Interviewer: The site is mostly loops, where exposed backbone and charged side chains sit among aromatic rings, so a binder has to cover greasy patches without stranding polar groups. The target is a C-type lysozyme inhibitor domain-containing protein from Methylobacterium.

Target sequence: MVTRLRIVVLAAGLIPATALAQPQRNTVVFACPGGARLSVEFAVGDFTQPAVVHPPSGPAVSLKPQPAADGFRYGDGTRELRGRGNDVTWSDGAAPPLACTSGRR

Starting nanobody, numbered sequentially along its chain: QVQLVESGGGLVQAGGSLRLSCTASGRTFSISAMAWFRQAPGKEREFLATVSWSSGSAYYMDSVKGRFTISRDKGKNTVYLQMDSLKPEDTAVYYCTAKTNPFESYDYWGQGTQVTVSS

Predicted starting complex, target first:
């Protein structure tokens, strides 16, 4: 008497990864003084998600949203991206803030 | 396009609580965030808290963090400000506001509701 059962690892090939539709993100490139560029990834439709800032130099950084009376602000206590519309100010705590602008968002 | 009406203001003793409501009407589908501001006599308007319309996530200024709670009910097109542990310095006109573009200014403003905290 041999009971054979098989295995069936049902590979959960079902990915209703549906619910995994990530928040859509936009990348905006800002022109800064001296020909430098700053690019930022924003979450579309939910400003309470982090923004990822690619500074003119140095590594990218993920910054949490912060309260702002006008426009938006993202920061981690040392670095800050603050802006409204097409204009942003980037501060990394070490140098004077950079005032940068984009043609659209 | 969006109209906002606040309610729930009044007189309350220090240490007490009050809940403000603000109901939106009009093109409410376009709202991205709602917020509360206040203005005391002779002072600049102060931003207090904001809530994302889609996610319900909330952000607070340090002056009210831990005492005030902003929340929203999308089904009623209403934002709330629960104010606990009220102090005389919380006395002000409180304004409900909304914006359609999250990266711009708050464009829609209610008429304000007075909150008076007596010592």

What are we judging by?

Designer: Every structure and outcome here is computed, and no affinity is measured. Each step is compared with the working design, the best so far.

Interviewer: What does S105->G in the nanobody's CDR3 do?

Designer: The modelled interaction is essentially unchanged. Glycine gives up serine's hydrogen bond to target D70, and binder S55 loses its bond to D46. Binder E104 gains a salt bridge to target R84, which may compensate. Serine stays.

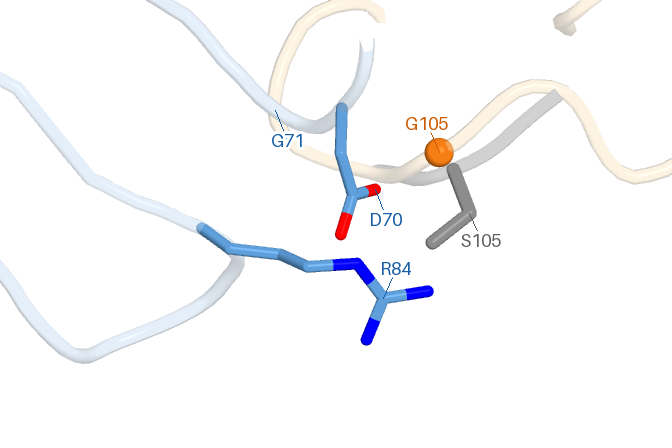
S105->G beside target D70, G71 and R84, with the old side chain gray, the new one orange and target residues blue. Here and below, any dashes link polar atoms that lie close in one sampled model; the text counts only contacts that most of the models share.

Interviewer: And S52->R in CDR2 together with S105->R?

Designer: That pair is predicted to be very harmful. Binder S52 normally rests against target F47, and S105 bonds to D70. Two long, charged side chains may not fit there, but the variant has no reliable placement to inspect.

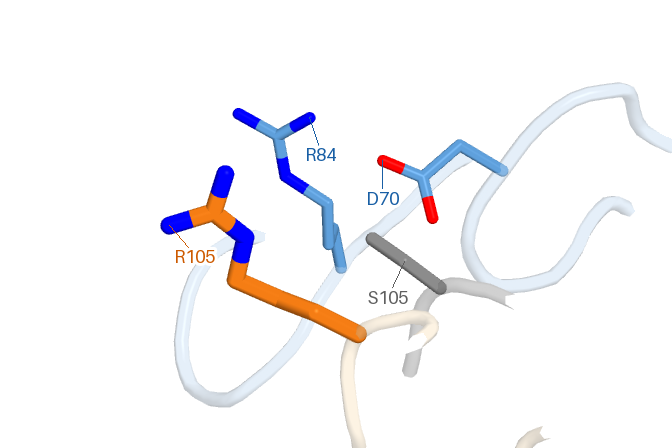
S105->R with target D70 and R84.

Interviewer: What about E104->N in CDR3?

Designer: It is predicted to be harmless, with no real gain, so glutamate stays. Both residues bond to target G71 backbone to backbone, a contact that needs no particular side chain.

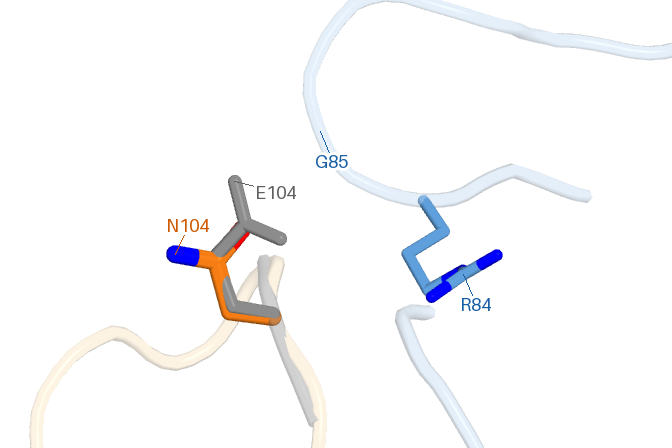
E104->N with target R84 and G85.

Interviewer: How do T100->V and N101->D, also in CDR3, fare?

Designer: The modelled interaction gets stronger, and both enter the working design. Neither position steadily touches the target before or after. Binder E104 gains a salt bridge to target R84, but that also appeared in the first step without a net benefit. An effect on loop shape is possible, though the contacts don't settle it.

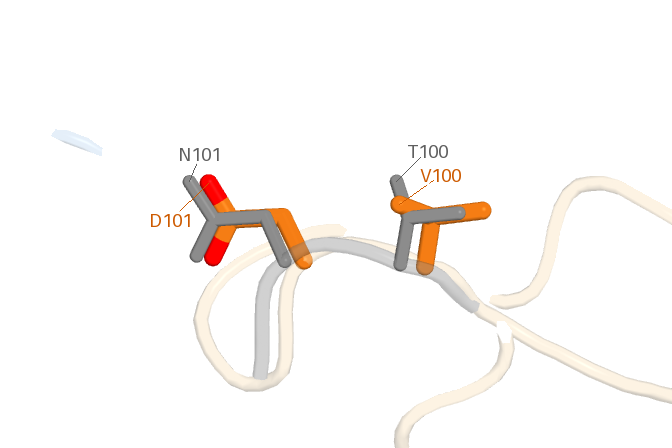
T100->V and N101->D, with no target residue close enough to draw.

Interviewer: What happens with S32->N in CDR1 and P102->Q in CDR3?

Designer: This variant is predicted to bind more tightly and becomes the working design. Serine only grazed target F47, whereas asparagine hydrogen-bonds to the backbone of G45. Glutamine trades proline's contact with target F47 for packing on G45 and bonds to the A43 and G45 backbone. Amides can both donate and accept hydrogen bonds, which plausibly suits this exposed stretch.

Binder T50 also settles against target F47, while D101 and E104 pair with target R105, E104 leaving R84. Neither mutation can take the credit alone.

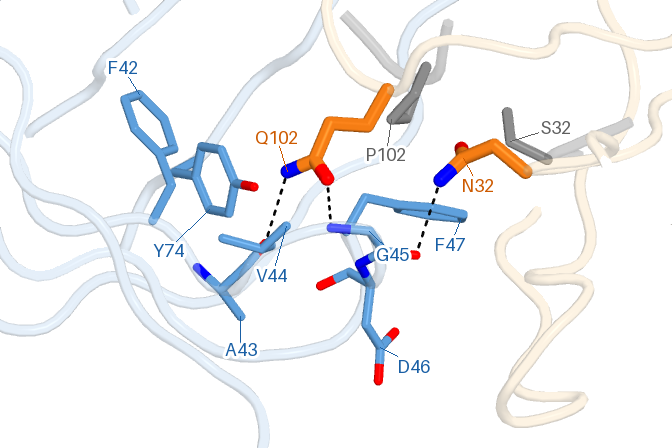
S32->N and P102->Q along target F42 through F47.

Interviewer: What does S54->T in CDR2 bring?

Designer: The modelled interaction holds about level. Serine now only brushes target G45 and D46, and threonine bonds to the G45 backbone. However, both salt bridges to target R105 disappear, perhaps cancelling the gain. We keep serine.

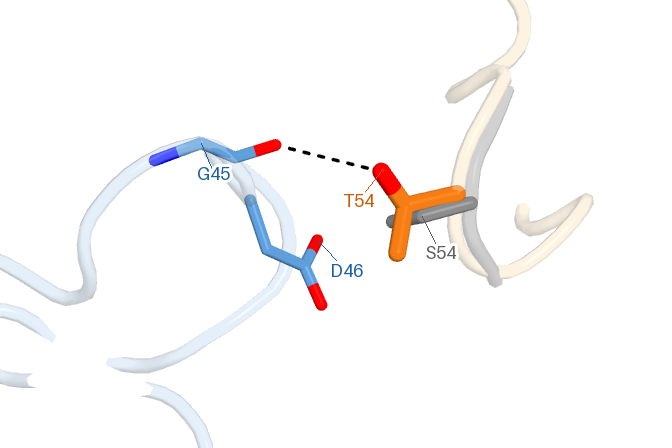
S54->T beside target G45 and D46.

Interviewer: And Y59->K in CDR2 with Q102->L?

Designer: Predicted binding is far weaker, with no dependable arrangement of the complex. Tyrosine lay against target F47, T48 and P65, and leucine cannot reproduce glutamine's side-chain bonds to the target backbone. Either loss could matter.

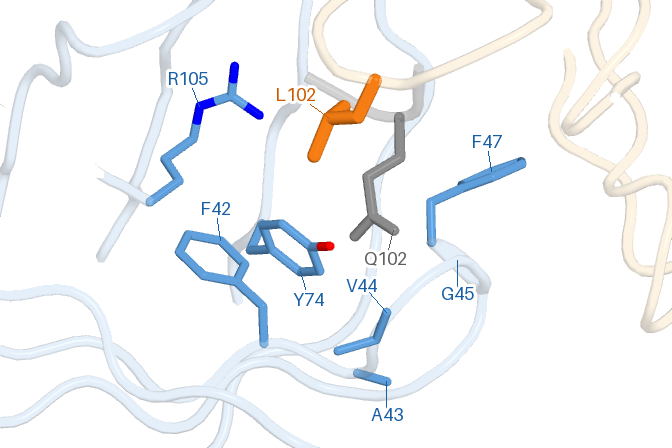
Q102->L laid onto the earlier design's pose, near target A43, G45 and F47.

Interviewer: How about Q102->W with Y106->D in CDR3?

Designer: The modelled interaction gets much weaker, and the nanobody's position becomes uncertain. Tryptophan replaces the amide that bonded to target A43 and G45, while aspartate puts a charge where tyrosine covered the nonpolar A69. Both look like poor matches, but their effects can't be separated.

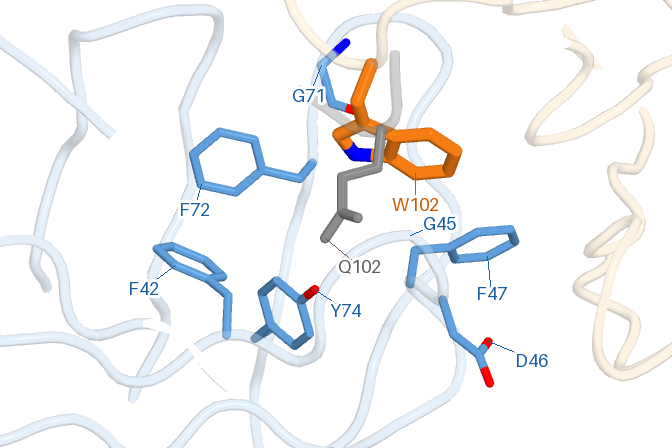
Q102->W laid onto the earlier design's pose, near target F42, G45, F47 and F72.

Interviewer: What comes of S57->V in CDR2 and E104->W?

Designer: They are predicted to do considerable harm. Valine scarcely reaches target T48, which serine packed against. Tryptophan loses the G71 backbone bond and the R105 salt bridge, and merely skims target G85, N86 and R104. Binder N32, D101 and Q102 lose contacts too, suggesting that the whole interface shifts.

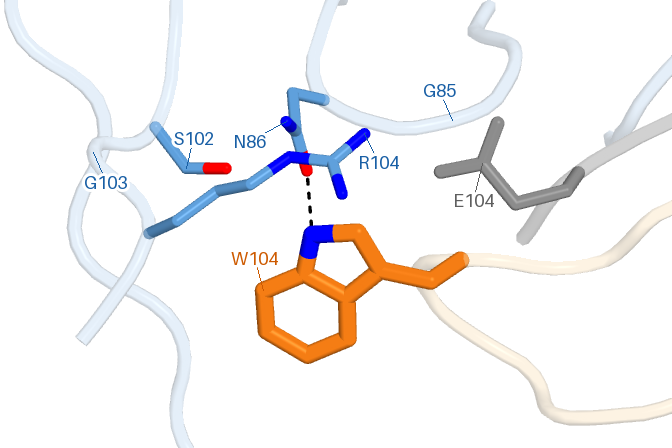
E104->W near target G85, N86 and R104, with the old binder laid onto the new pose.

Interviewer: And S54->Q?

Designer: Predicted binding hardly moves, so it isn't adopted. The longer side chain makes only glancing contact with target V44, G45 and D46, and binder D101 loses its salt bridge. Position 54 seems to be a tolerant edge.

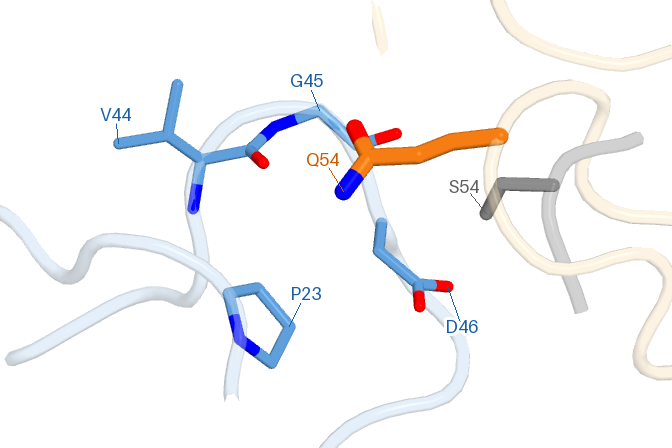
S54->Q near target V44, G45 and D46.

Interviewer: What do S52->Y and Y59->W do together?

Designer: The variant is predicted to bind much more weakly. Tyrosine touches target F47 and T48, while tryptophan leaves those two and lies along P65, Q66 and P67. Binder Q102 gains contact with target F47, but A33 and T50 lose theirs, and N32 loses its G45 bond. The larger rings may pry apart a snug fit.

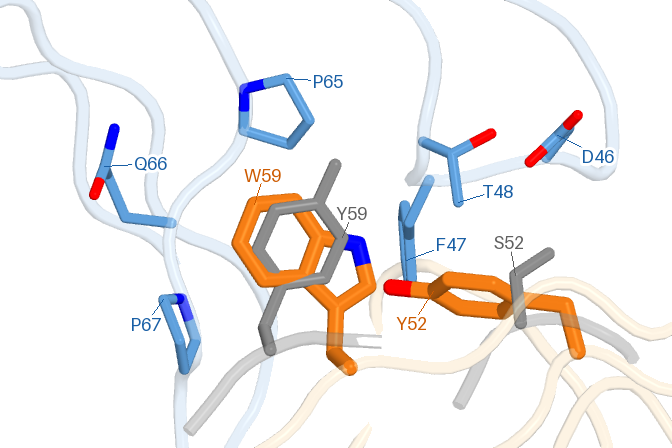
S52->Y and Y59->W around target F47, T48 and P65 through P67.

Interviewer: And S52->E with Y59->S?

Designer: A large weakening of the modelled interaction follows. Glutamate packs on target G45 through F47 and bonds to the D46 backbone, but sits near D46's negative charge, which probably repels it. Serine at 59 gives up tyrosine's packing and hardly reaches Q66 and P67. Binder N32, S55 and D101 also lose polar contacts.

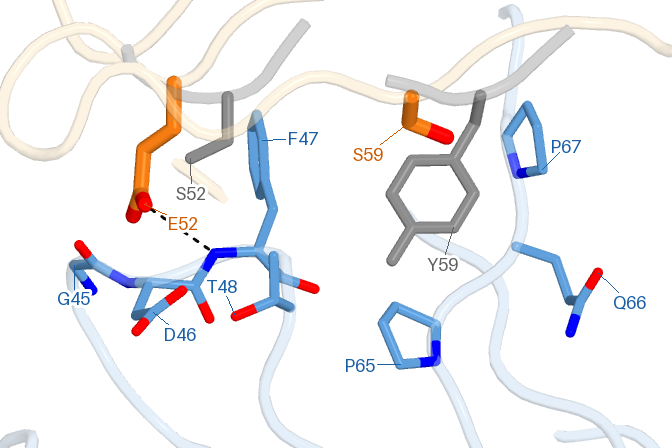
S52->E and Y59->S with target D46, F47, Q66 and P67.

Interviewer: What about S52->L with Y59->W?

Designer: These are predicted to be strongly harmful, and no convincing complex emerges. Leucine might seem a natural partner for target F47, but there may be room only for something serine-sized. Tryptophan, replacing the tyrosine that also touched that ring, could equally be responsible.

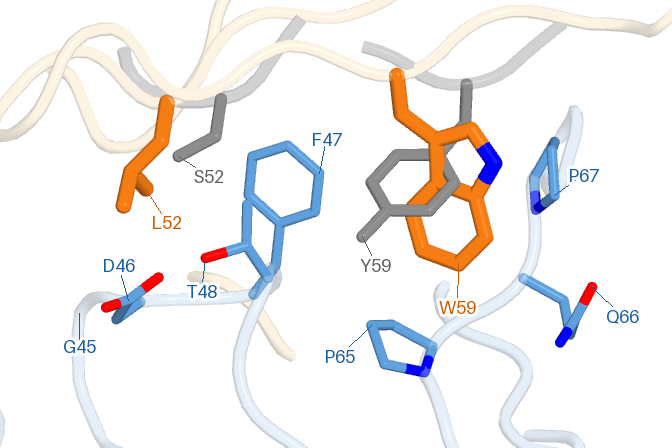
S52->L and Y59->W near target F47, T48 and P65.

Interviewer: How do S57->Y and E104->Y compare?

Designer: The pair is predicted to be neutral and isn't carried forward. Y57 packs on target T48 as serine did. Y104 keeps the G71 backbone bond and rests on G85, and binder S105 gains a bond to target R84, while both R105 salt bridges go. So a ring can fit at 104, and those bridges appear replaceable.

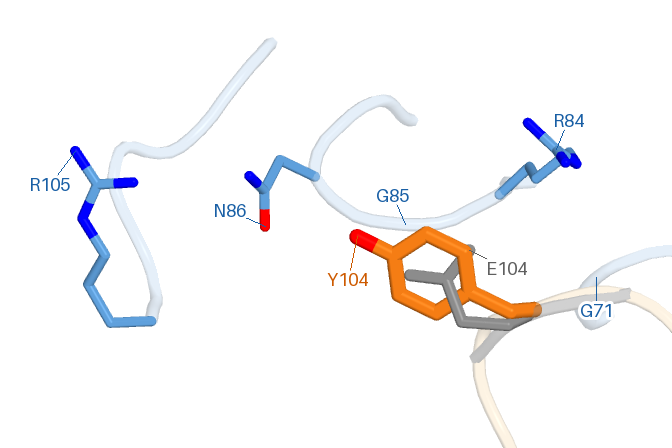
E104->Y among target G71, R84, G85 and R105.

Interviewer: What does Y59->R do on its own?

Designer: It is predicted to be helpful and joins the working design. Tyrosine's packing on target F47, T48 and P65 gives way to hydrogen bonds with the T48 and P65 backbone, plus packing on P67. Binder Q102 stops packing on G45. Arginine's reach and multiple donors probably let it bridge two backbone carbonyls. Lysine carries the same charge, but it came with another mutation, so the comparison remains open.

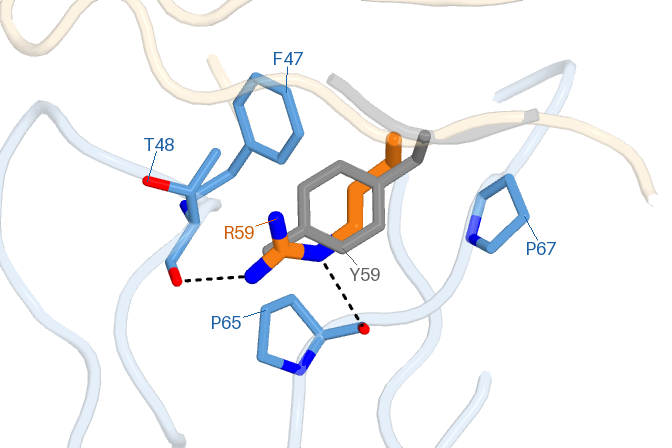
Y59->R with target F47, T48, P65 and P67.

Interviewer: And S52->G with F103->V in CDR3?

Designer: Predicted binding falls sharply, leaving no trustworthy geometry. Glycine removes a side chain that touches target F47 and now bonds to D46. Binder F103 nestles against target F42, F72 and R105, with a backbone bond to G85, and valine is probably too short to fill that space. Either mutation could be the cause.

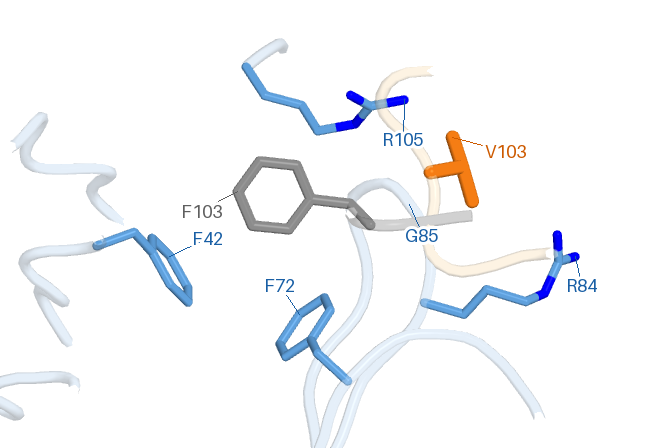
F103->V laid onto the earlier design's pose, near target F42, F72 and R105.

Interviewer: What about Y106->V alone?

Designer: The modelled interaction gets far weaker, and the docking is no longer well defined. Tyrosine's contact with target A69 looks modest for so large an effect. The ring may also support CDR3, which would fit the result with aspartate here.

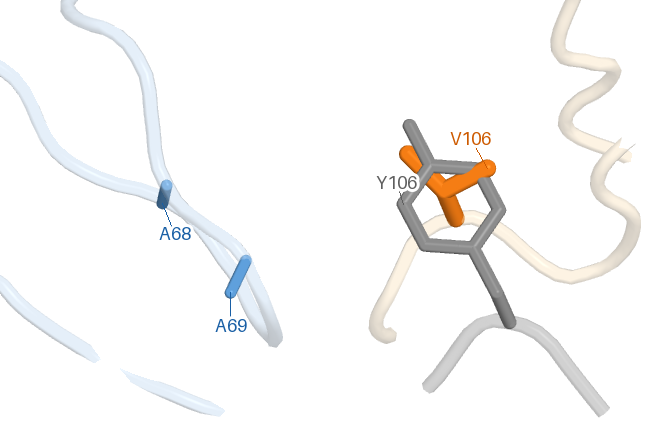
Y106->V beside target A68 and A69.

Interviewer: Which design comes out best overall?

Designer: The one combining S32->N, Y59->R, T100->V, N101->D and P102->Q. It is predicted to bind far more tightly than the start, with a confidently modelled interface.

Final sequence: QVQLVESGGGLVQAGGSLRLSCTASGRTFSINAMAWFRQAPGKEREFLATVSWSSGSARYMDSVKGRFTISRDKGKNTVYLQMDSLKPEDTAVYYCTAKVDQFESYDYWGQGTQVTVSS

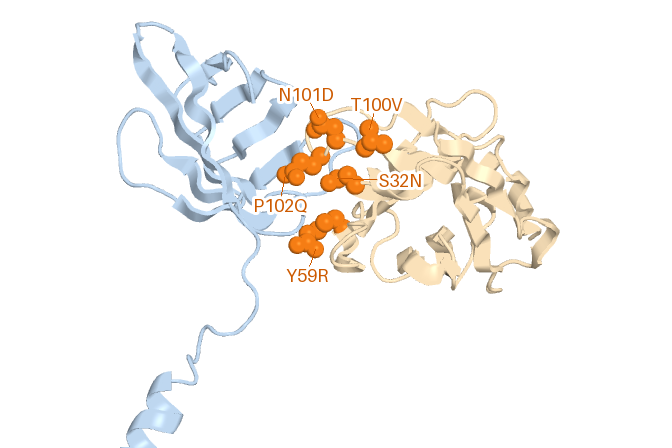
The final complex, with the target pale blue, the binder pale orange and the changed side chains as orange spheres.

Interviewer: So what does this target want from a binder?

Designer: The predictions favor hydrogen bonds to its exposed backbone, from amides at binder positions 32 and 102 toward A43 and G45, and from arginine at 59 toward T48 and P65. They favor small residues at 33, 50 and 52 around target F47, and aromatic rings at 103, against F42 and F72, and at 106, against A69. Framework F37, F47 and M61 cover the target's P67 through A69.

Acidic residues at 101 and 104 pair with target R105, though the backbone bond from 104 to G71 seems more important. Positions 54 and 105 tolerate some change.

The predictions argue against shrinking Y106. Less certainly, since these mutations came in pairs, they argue against replacing S52, placing negative charge beside target D46, trimming F103, putting leucine or tryptophan at 102, and using tryptophan at 59 or 104.